Biochemist: How does this 89-residue minibinder sit on its target, a DUF1827 family protein from Lactobacillaceae?

Target: MRLINVTNSFRNLVSQQLSGTDARLVKVFSLGQTTVVYTEAPSHIELLFTNERRNIQRAEIAFTLERLLQKDIGDVSPIMGHHLAEVTVPKLERQAE

Starting design: SEIQKDILTIALFLRNFGRSDPEGVRELLDILERAVESGFDPEALISSLPEELLEKLEKNPNFRQFLRAAKRRPEELRDIVEFFKRRYQ

Structural biologist: The binder's helix 1 lies against a target helix carrying Phe10 and Leu13, and strands carrying Glu46, Leu48 and Thr50. Its helix 6 covers the target from Ile79 to Glu86, while helix 5 reaches target Gln16 and Gln17. All structures and binding effects here are computed, not measured, and may be mistaken.

Biochemist: Binder Ile3 rests against target Glu52. What is the expected effect of I3A?

Structural biologist: Essentially none, so we keep isoleucine. Alanine only grazes Glu52, suggesting that this contact contributes little.

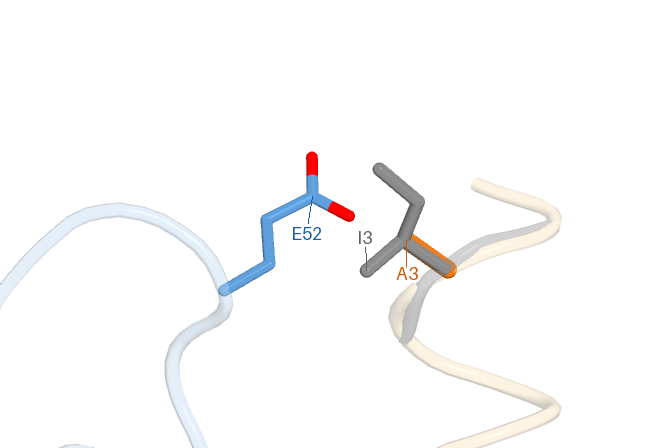
I3A beside target Glu52, with the old side chain gray, the new one orange and target residues blue. Here and below, any dashes link polar atoms that lie close in one sampled model; a bond that most other predictions lack is treated as absent in the text.

Biochemist: Binder Leu12 nestles among target Val14, Gln17 and Leu48. Does L12T improve or worsen binding?

Structural biologist: It worsens predicted binding. Threonine reaches only Gln17. Shorter and more polar, it probably cannot fill the hydrophobic space between the target's helix and sheet.

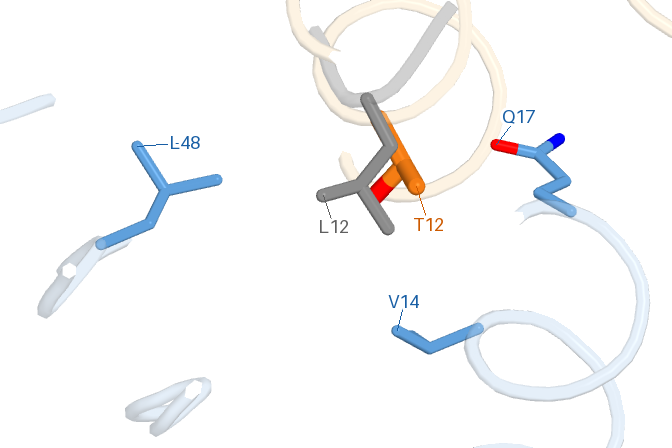
L12T with target Val14, Gln17 and Leu48.

Biochemist: Binder Ile7 touches target Thr50 and Glu52. Does I7N hurt or help?

Structural biologist: Neither, in the prediction. Asparagine makes no lasting target contact, so isoleucine's packing seems dispensable.

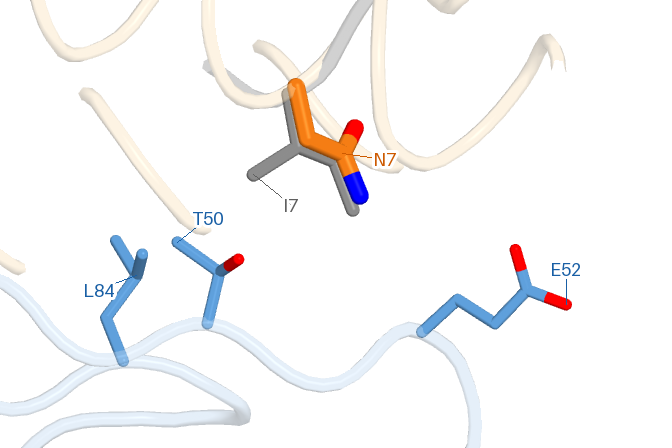
I7N with target Thr50, Glu52 and Leu84.

Biochemist: On binder helix 6, Phe83 spans target Ile79, Met80, Leu84, Ala85 and Glu86. Would F83L compromise the hold?

Structural biologist: Yes, the hold is expected to weaken. Leucine keeps Ile79, Met80 and Leu84 but loses Ala85 and Glu86. A broad, flat ring probably covers these strands better than a branched chain.

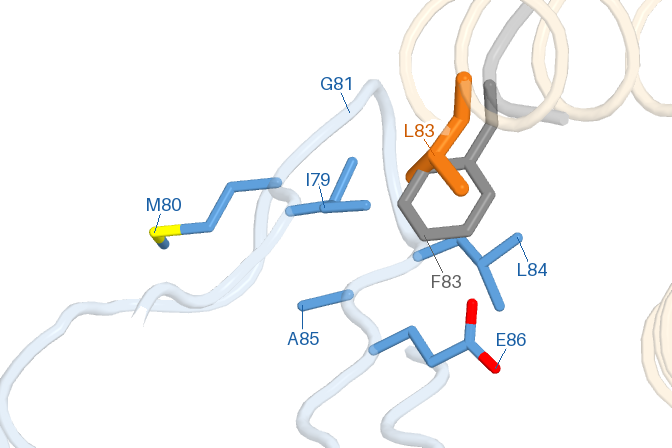
F83L with target Ile79, Met80, Gly81, Leu84, Ala85 and Glu86.

Biochemist: Binder Ala11, in helix 1, meets target Leu84. What should we expect from A11K?

Structural biologist: Greatly diminished binding is expected. Lysine lies against target Leu48 and Leu84 and hydrogen-bonds to Thr50, while binder Gln4 loses its own hydrogen bonds to Thr50. Forcing a long, charged side chain between leucines probably costs more than the new contacts repay.

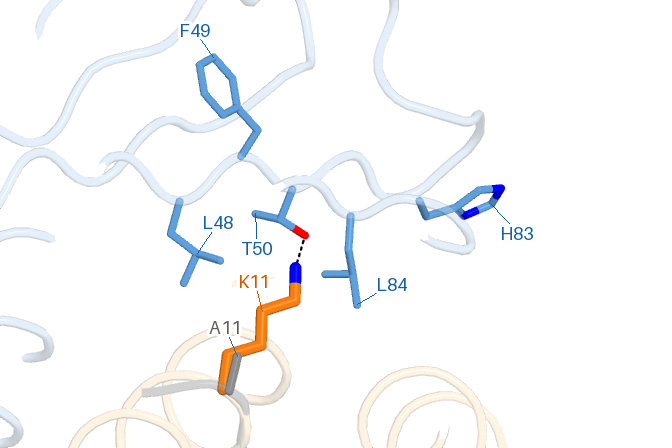
A11K with target Leu48, Thr50 and Leu84.

Biochemist: Binder Leu8 contacts target Phe10 and Thr50, while binder Ser20 has no regular target partner. Is binding better or worse with L8I+S20K?

Structural biologist: Better, by prediction, and this becomes the working design. Ile8 keeps Phe10 and trades Thr50 for target Leu13, while Lys20 stays free of the target. Isoleucine may fit the target helix more snugly, but neither mutation appears alone, so neither can take the credit.

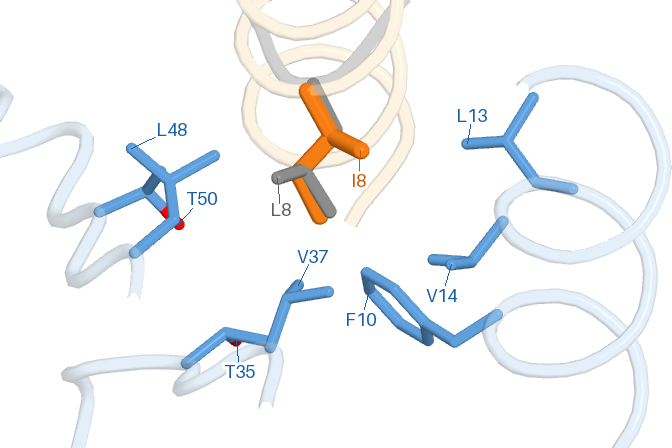
L8I with target residues including Phe10, Leu13, Val37 and Thr50.

Biochemist: Back to binder Ile7, against target Thr50 and Glu52. Does I7V hurt or help?

Structural biologist: It is predicted to help, and joins the working design. Valine retains only Thr50. Binder Gln4 gains a hydrogen bond to the backbone of target Gln33 but gives up other contacts. Since asparagine was neutral, a compact nonpolar group may suit this spot, though the contacts don't clearly explain the gain.

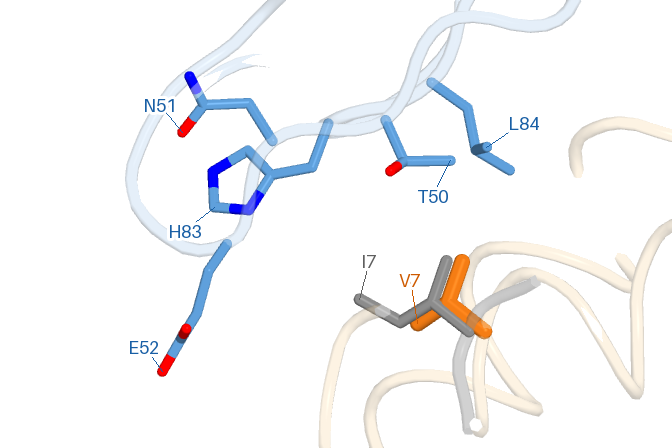
I7V with target Thr50, Asn51, Glu52, His83 and Leu84.

Biochemist: Binder Asp79 leans on target His82, and binder Phe83 covers its strand patch, now including target Gly81. Would D79N+F83S loosen the hold?

Structural biologist: Yes, a looser hold is predicted. Asn79 adds a hydrogen bond to His82, but Ser83 only skims the patch. Losing the ring is the likely cause, given F83L, although these mutations aren't separated.

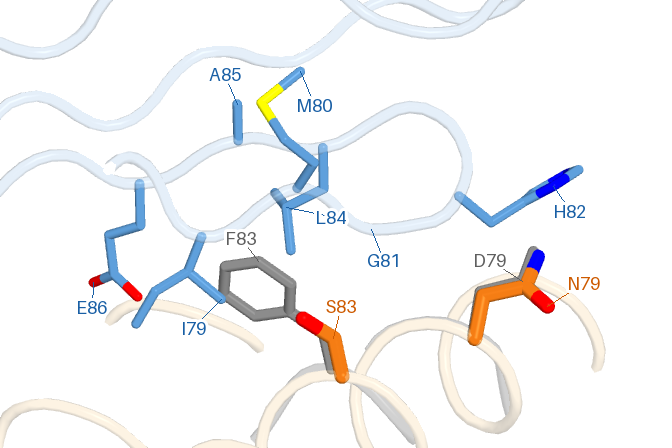
D79N+F83S with target Ile79 through His82 and Leu84 through Glu86.

Biochemist: Binder Arg87, in helix 6, forms salt bridges with target Glu46 and Glu86 and touches Ile79. How is R87K expected to affect binding?

Structural biologist: It is expected to enhance binding, so the working design takes it on. Lysine keeps Ile79 and the Glu86 bridge, also packs against Glu86, and lets go of Glu46. Binder Arg15 and Arg19 already pair with Glu46, so perhaps this eases crowding among positive charges.

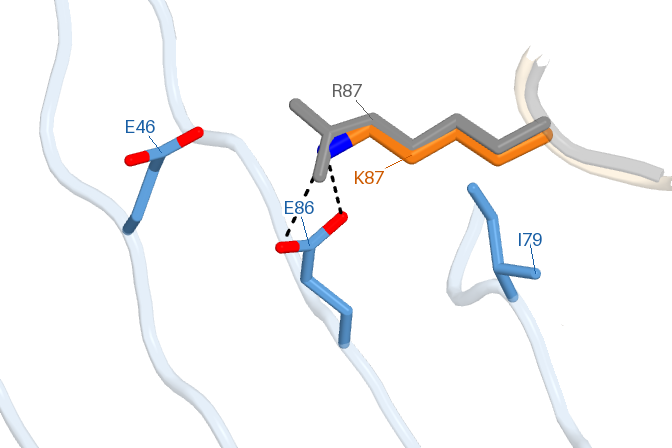
R87K with target Glu46, Ile79 and Glu86.

Biochemist: Binder Ile3 still meets target Glu52, and Pro22, in binder helix 2, has no consistent target contact. Does I3V+P22R improve or worsen things?

Structural biologist: Neither; the prediction looks neutral, and the pair is left out. Valine still reaches Glu52 and arginine finds no target partner, so the interface changes little.

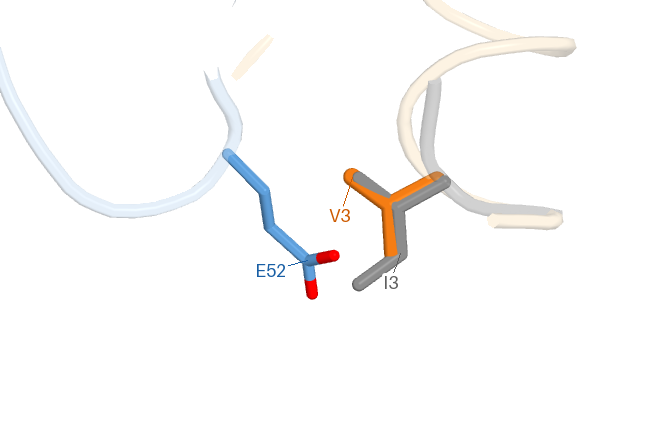
I3V beside target Glu52.

Biochemist: Binder Asn16 hydrogen-bonds to the backbone of target Gln17 and touches Thr21. Does N16V help or hurt?

Structural biologist: Neither, as modelled. Valine keeps Thr21, but its side chain cannot make the hydrogen bond. Binder Arg15 gains a salt bridge to target Glu86, while binder Arg19 loses one to target Asp22. These changes may roughly balance.

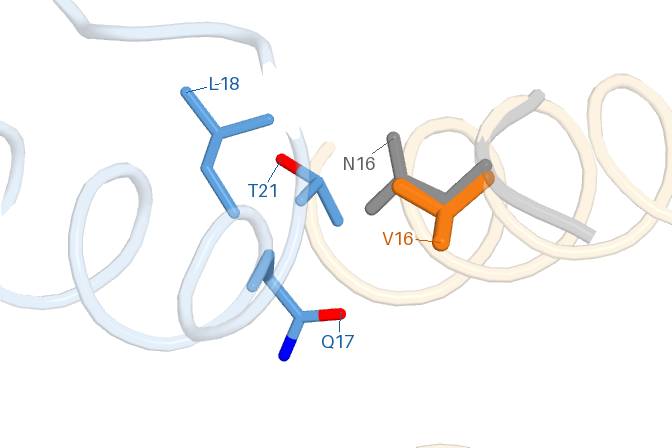
N16V with target Gln17, Leu18 and Thr21.

Biochemist: Binder Lys5 hydrogen-bonds to target Ser9 and lies along Ser9, Phe10 and Leu13. Would K5L compromise the hold?

Structural biologist: Unlikely; the predicted hold stays about the same. Leucine drops Ser9 but retains Phe10 and Leu13, suggesting that it can stand in for lysine's hydrocarbon stem.

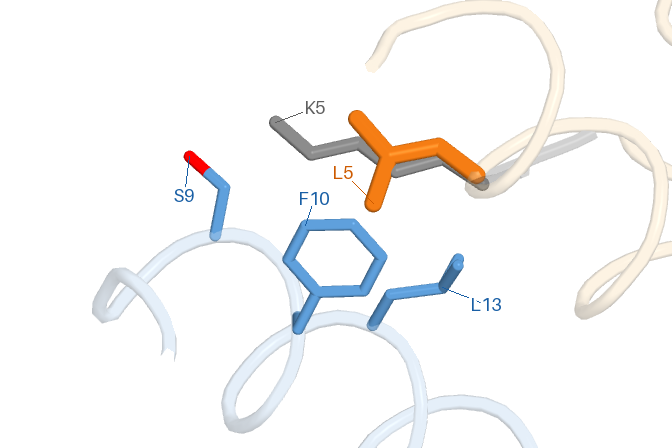
K5L with target Ser9, Phe10 and Leu13.

Biochemist: Binder Ile80, in helix 6, now just brushes target Leu84. What effect should I80V have?

Structural biologist: No real effect is expected, and isoleucine stays. Valine settles against Leu84, so either of these similar side chains seems to fit.

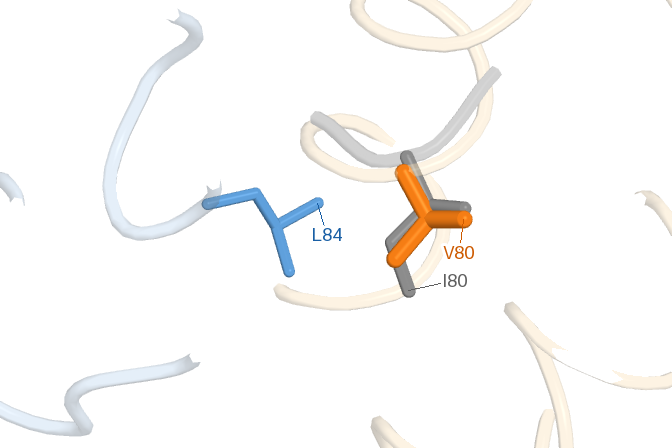
I80V beside target Leu84.

Biochemist: From that same light contact with target Leu84, does I80F improve or worsen binding?

Structural biologist: It makes predicted binding far worse. The ring presses on target His83 and Leu84, while across the interface binder Ile8 loses target Leu13. The extra bulk may disturb how the helices sit together, despite adding local contacts.

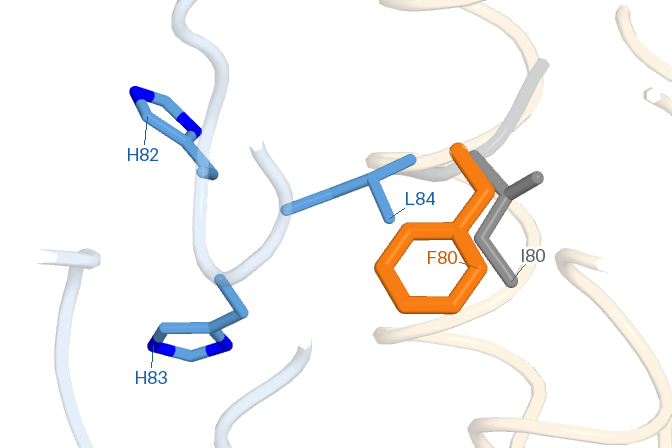
I80F with target His82, His83 and Leu84.

Biochemist: Neither Leu32 in binder helix 2 nor Glu76 in helix 6 steadily contacts the target. Does L32A+E76L hurt or help?

Structural biologist: It is predicted to hurt badly. Leu76 reaches target His83, and Ala32 remains off the interface. The contacts don't account for the drop. Trimming a leucine or replacing a charge could unsettle the binder's own fold, but I can't assign blame to either.

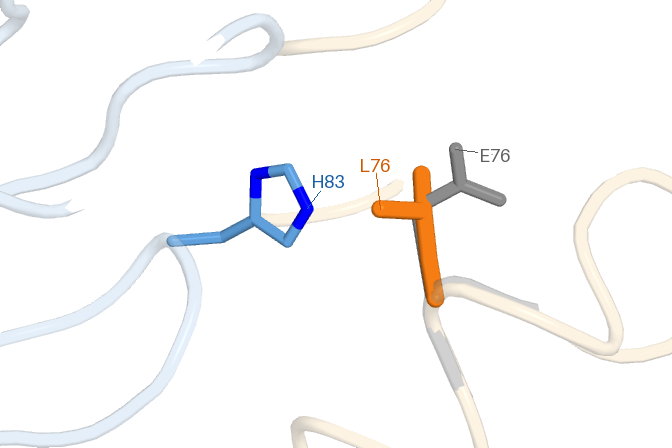
E76L beside target His83.

Biochemist: Binder Gln65, in helix 5, hydrogen-bonds to target Gln17. Is Q65R likely to weaken the hold?

Structural biologist: No, the computed hold is much the same. Arginine hydrogen-bonds to and rests on target Gln16 instead, while binder Asn62 picks up hydrogen bonds to Gln17. This polar edge seems able to swap partners.

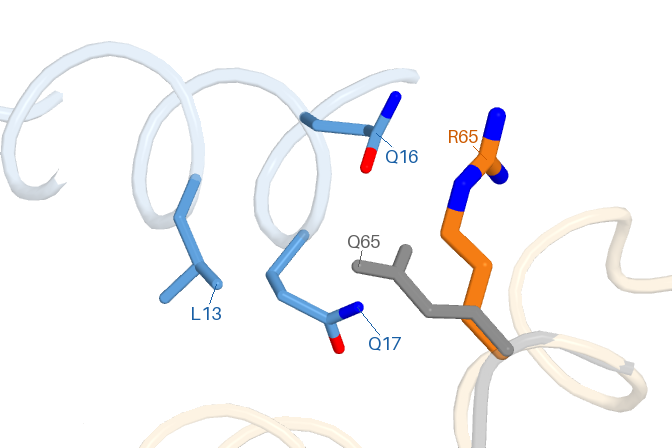
Q65R with target Leu13, Gln16 and Gln17.

Biochemist: The working design still has Lys5 against target Ser9, Phe10 and Leu13. What is the expected effect of K5I?

Structural biologist: Binding is expected to stay level. Isoleucine loses Ser9, keeps Phe10 and Leu13, and adds target Val14, with neighboring contacts reshuffling. As with leucine, nonpolar packing seems sufficient but offers no advantage.

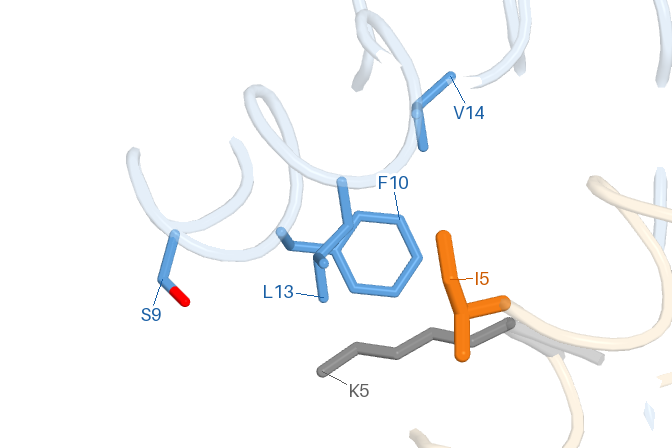
K5I with target Ser9, Phe10, Leu13 and Val14.

Biochemist: Binder Ile3 touches target Glu52, while binder Arg15 hydrogen-bonds to target Thr39 and lies against Glu46 in a salt bridge. Does I3T+R15N improve or worsen binding?

Structural biologist: It worsens binding in the prediction. Thr3 keeps Glu52, but Asn15 loses Thr39 and Glu46, hydrogen-bonding to target Glu86 instead. Since position 3 tolerates other changes, losing arginine's reach and charge is the likelier cause, though it isn't isolated.

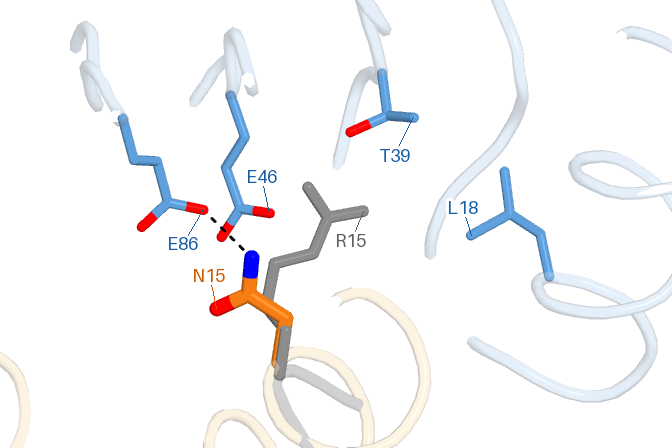
R15N with target Leu18, Thr39, Glu46 and Glu86.

Biochemist: Which design comes out best overall?

Structural biologist: The one carrying I7V+L8I+S20K+R87K. It is predicted to bind far better than the start, and its interface is modelled with confidence.

Final design: SEIQKDVITIALFLRNFGRKDPEGVRELLDILERAVESGFDPEALISSLPEELLEKLEKNPNFRQFLRAAKRRPEELRDIVEFFKRKYQ

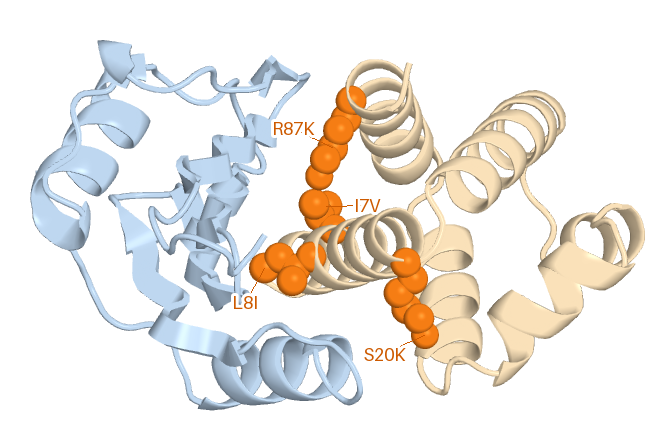
The final complex, with the target pale blue, the binder pale orange and the side chains of I7V+L8I+S20K+R87K as orange spheres.

Biochemist: So what does this target want from a binder?

Structural biologist: On binder helix 1, the predictions favor well-fitted nonpolar side chains: valine at 7 against target Thr50, leucine at 12 between target Val14 and Leu48, and isoleucine at 8 against target Phe10 and Leu13, though that evidence comes paired with S20K. Around them, binder Gln4 supplies hydrogen bonds, and long, positive side chains at 15 and 19 meet the acidic patch of target Glu46 and Asp22.

On helix 6, they favor an aromatic ring at 83 across the target's strands, a modest aliphatic residue at 80, and lysine at 87 beside target Glu86. Binder positions 3, 5, 16 and 65 tolerate the substitutions tried, without gain.

The predictions argue against lysine at 11, a short polar residue at 12, a bulky ring at 80 and shrinking 83. Less directly, they discourage removing the charge at 15, and L32A+E76L warns that positions outside the interface can matter. The favored interface mutations are conservative, adjusting shape while preserving chemistry.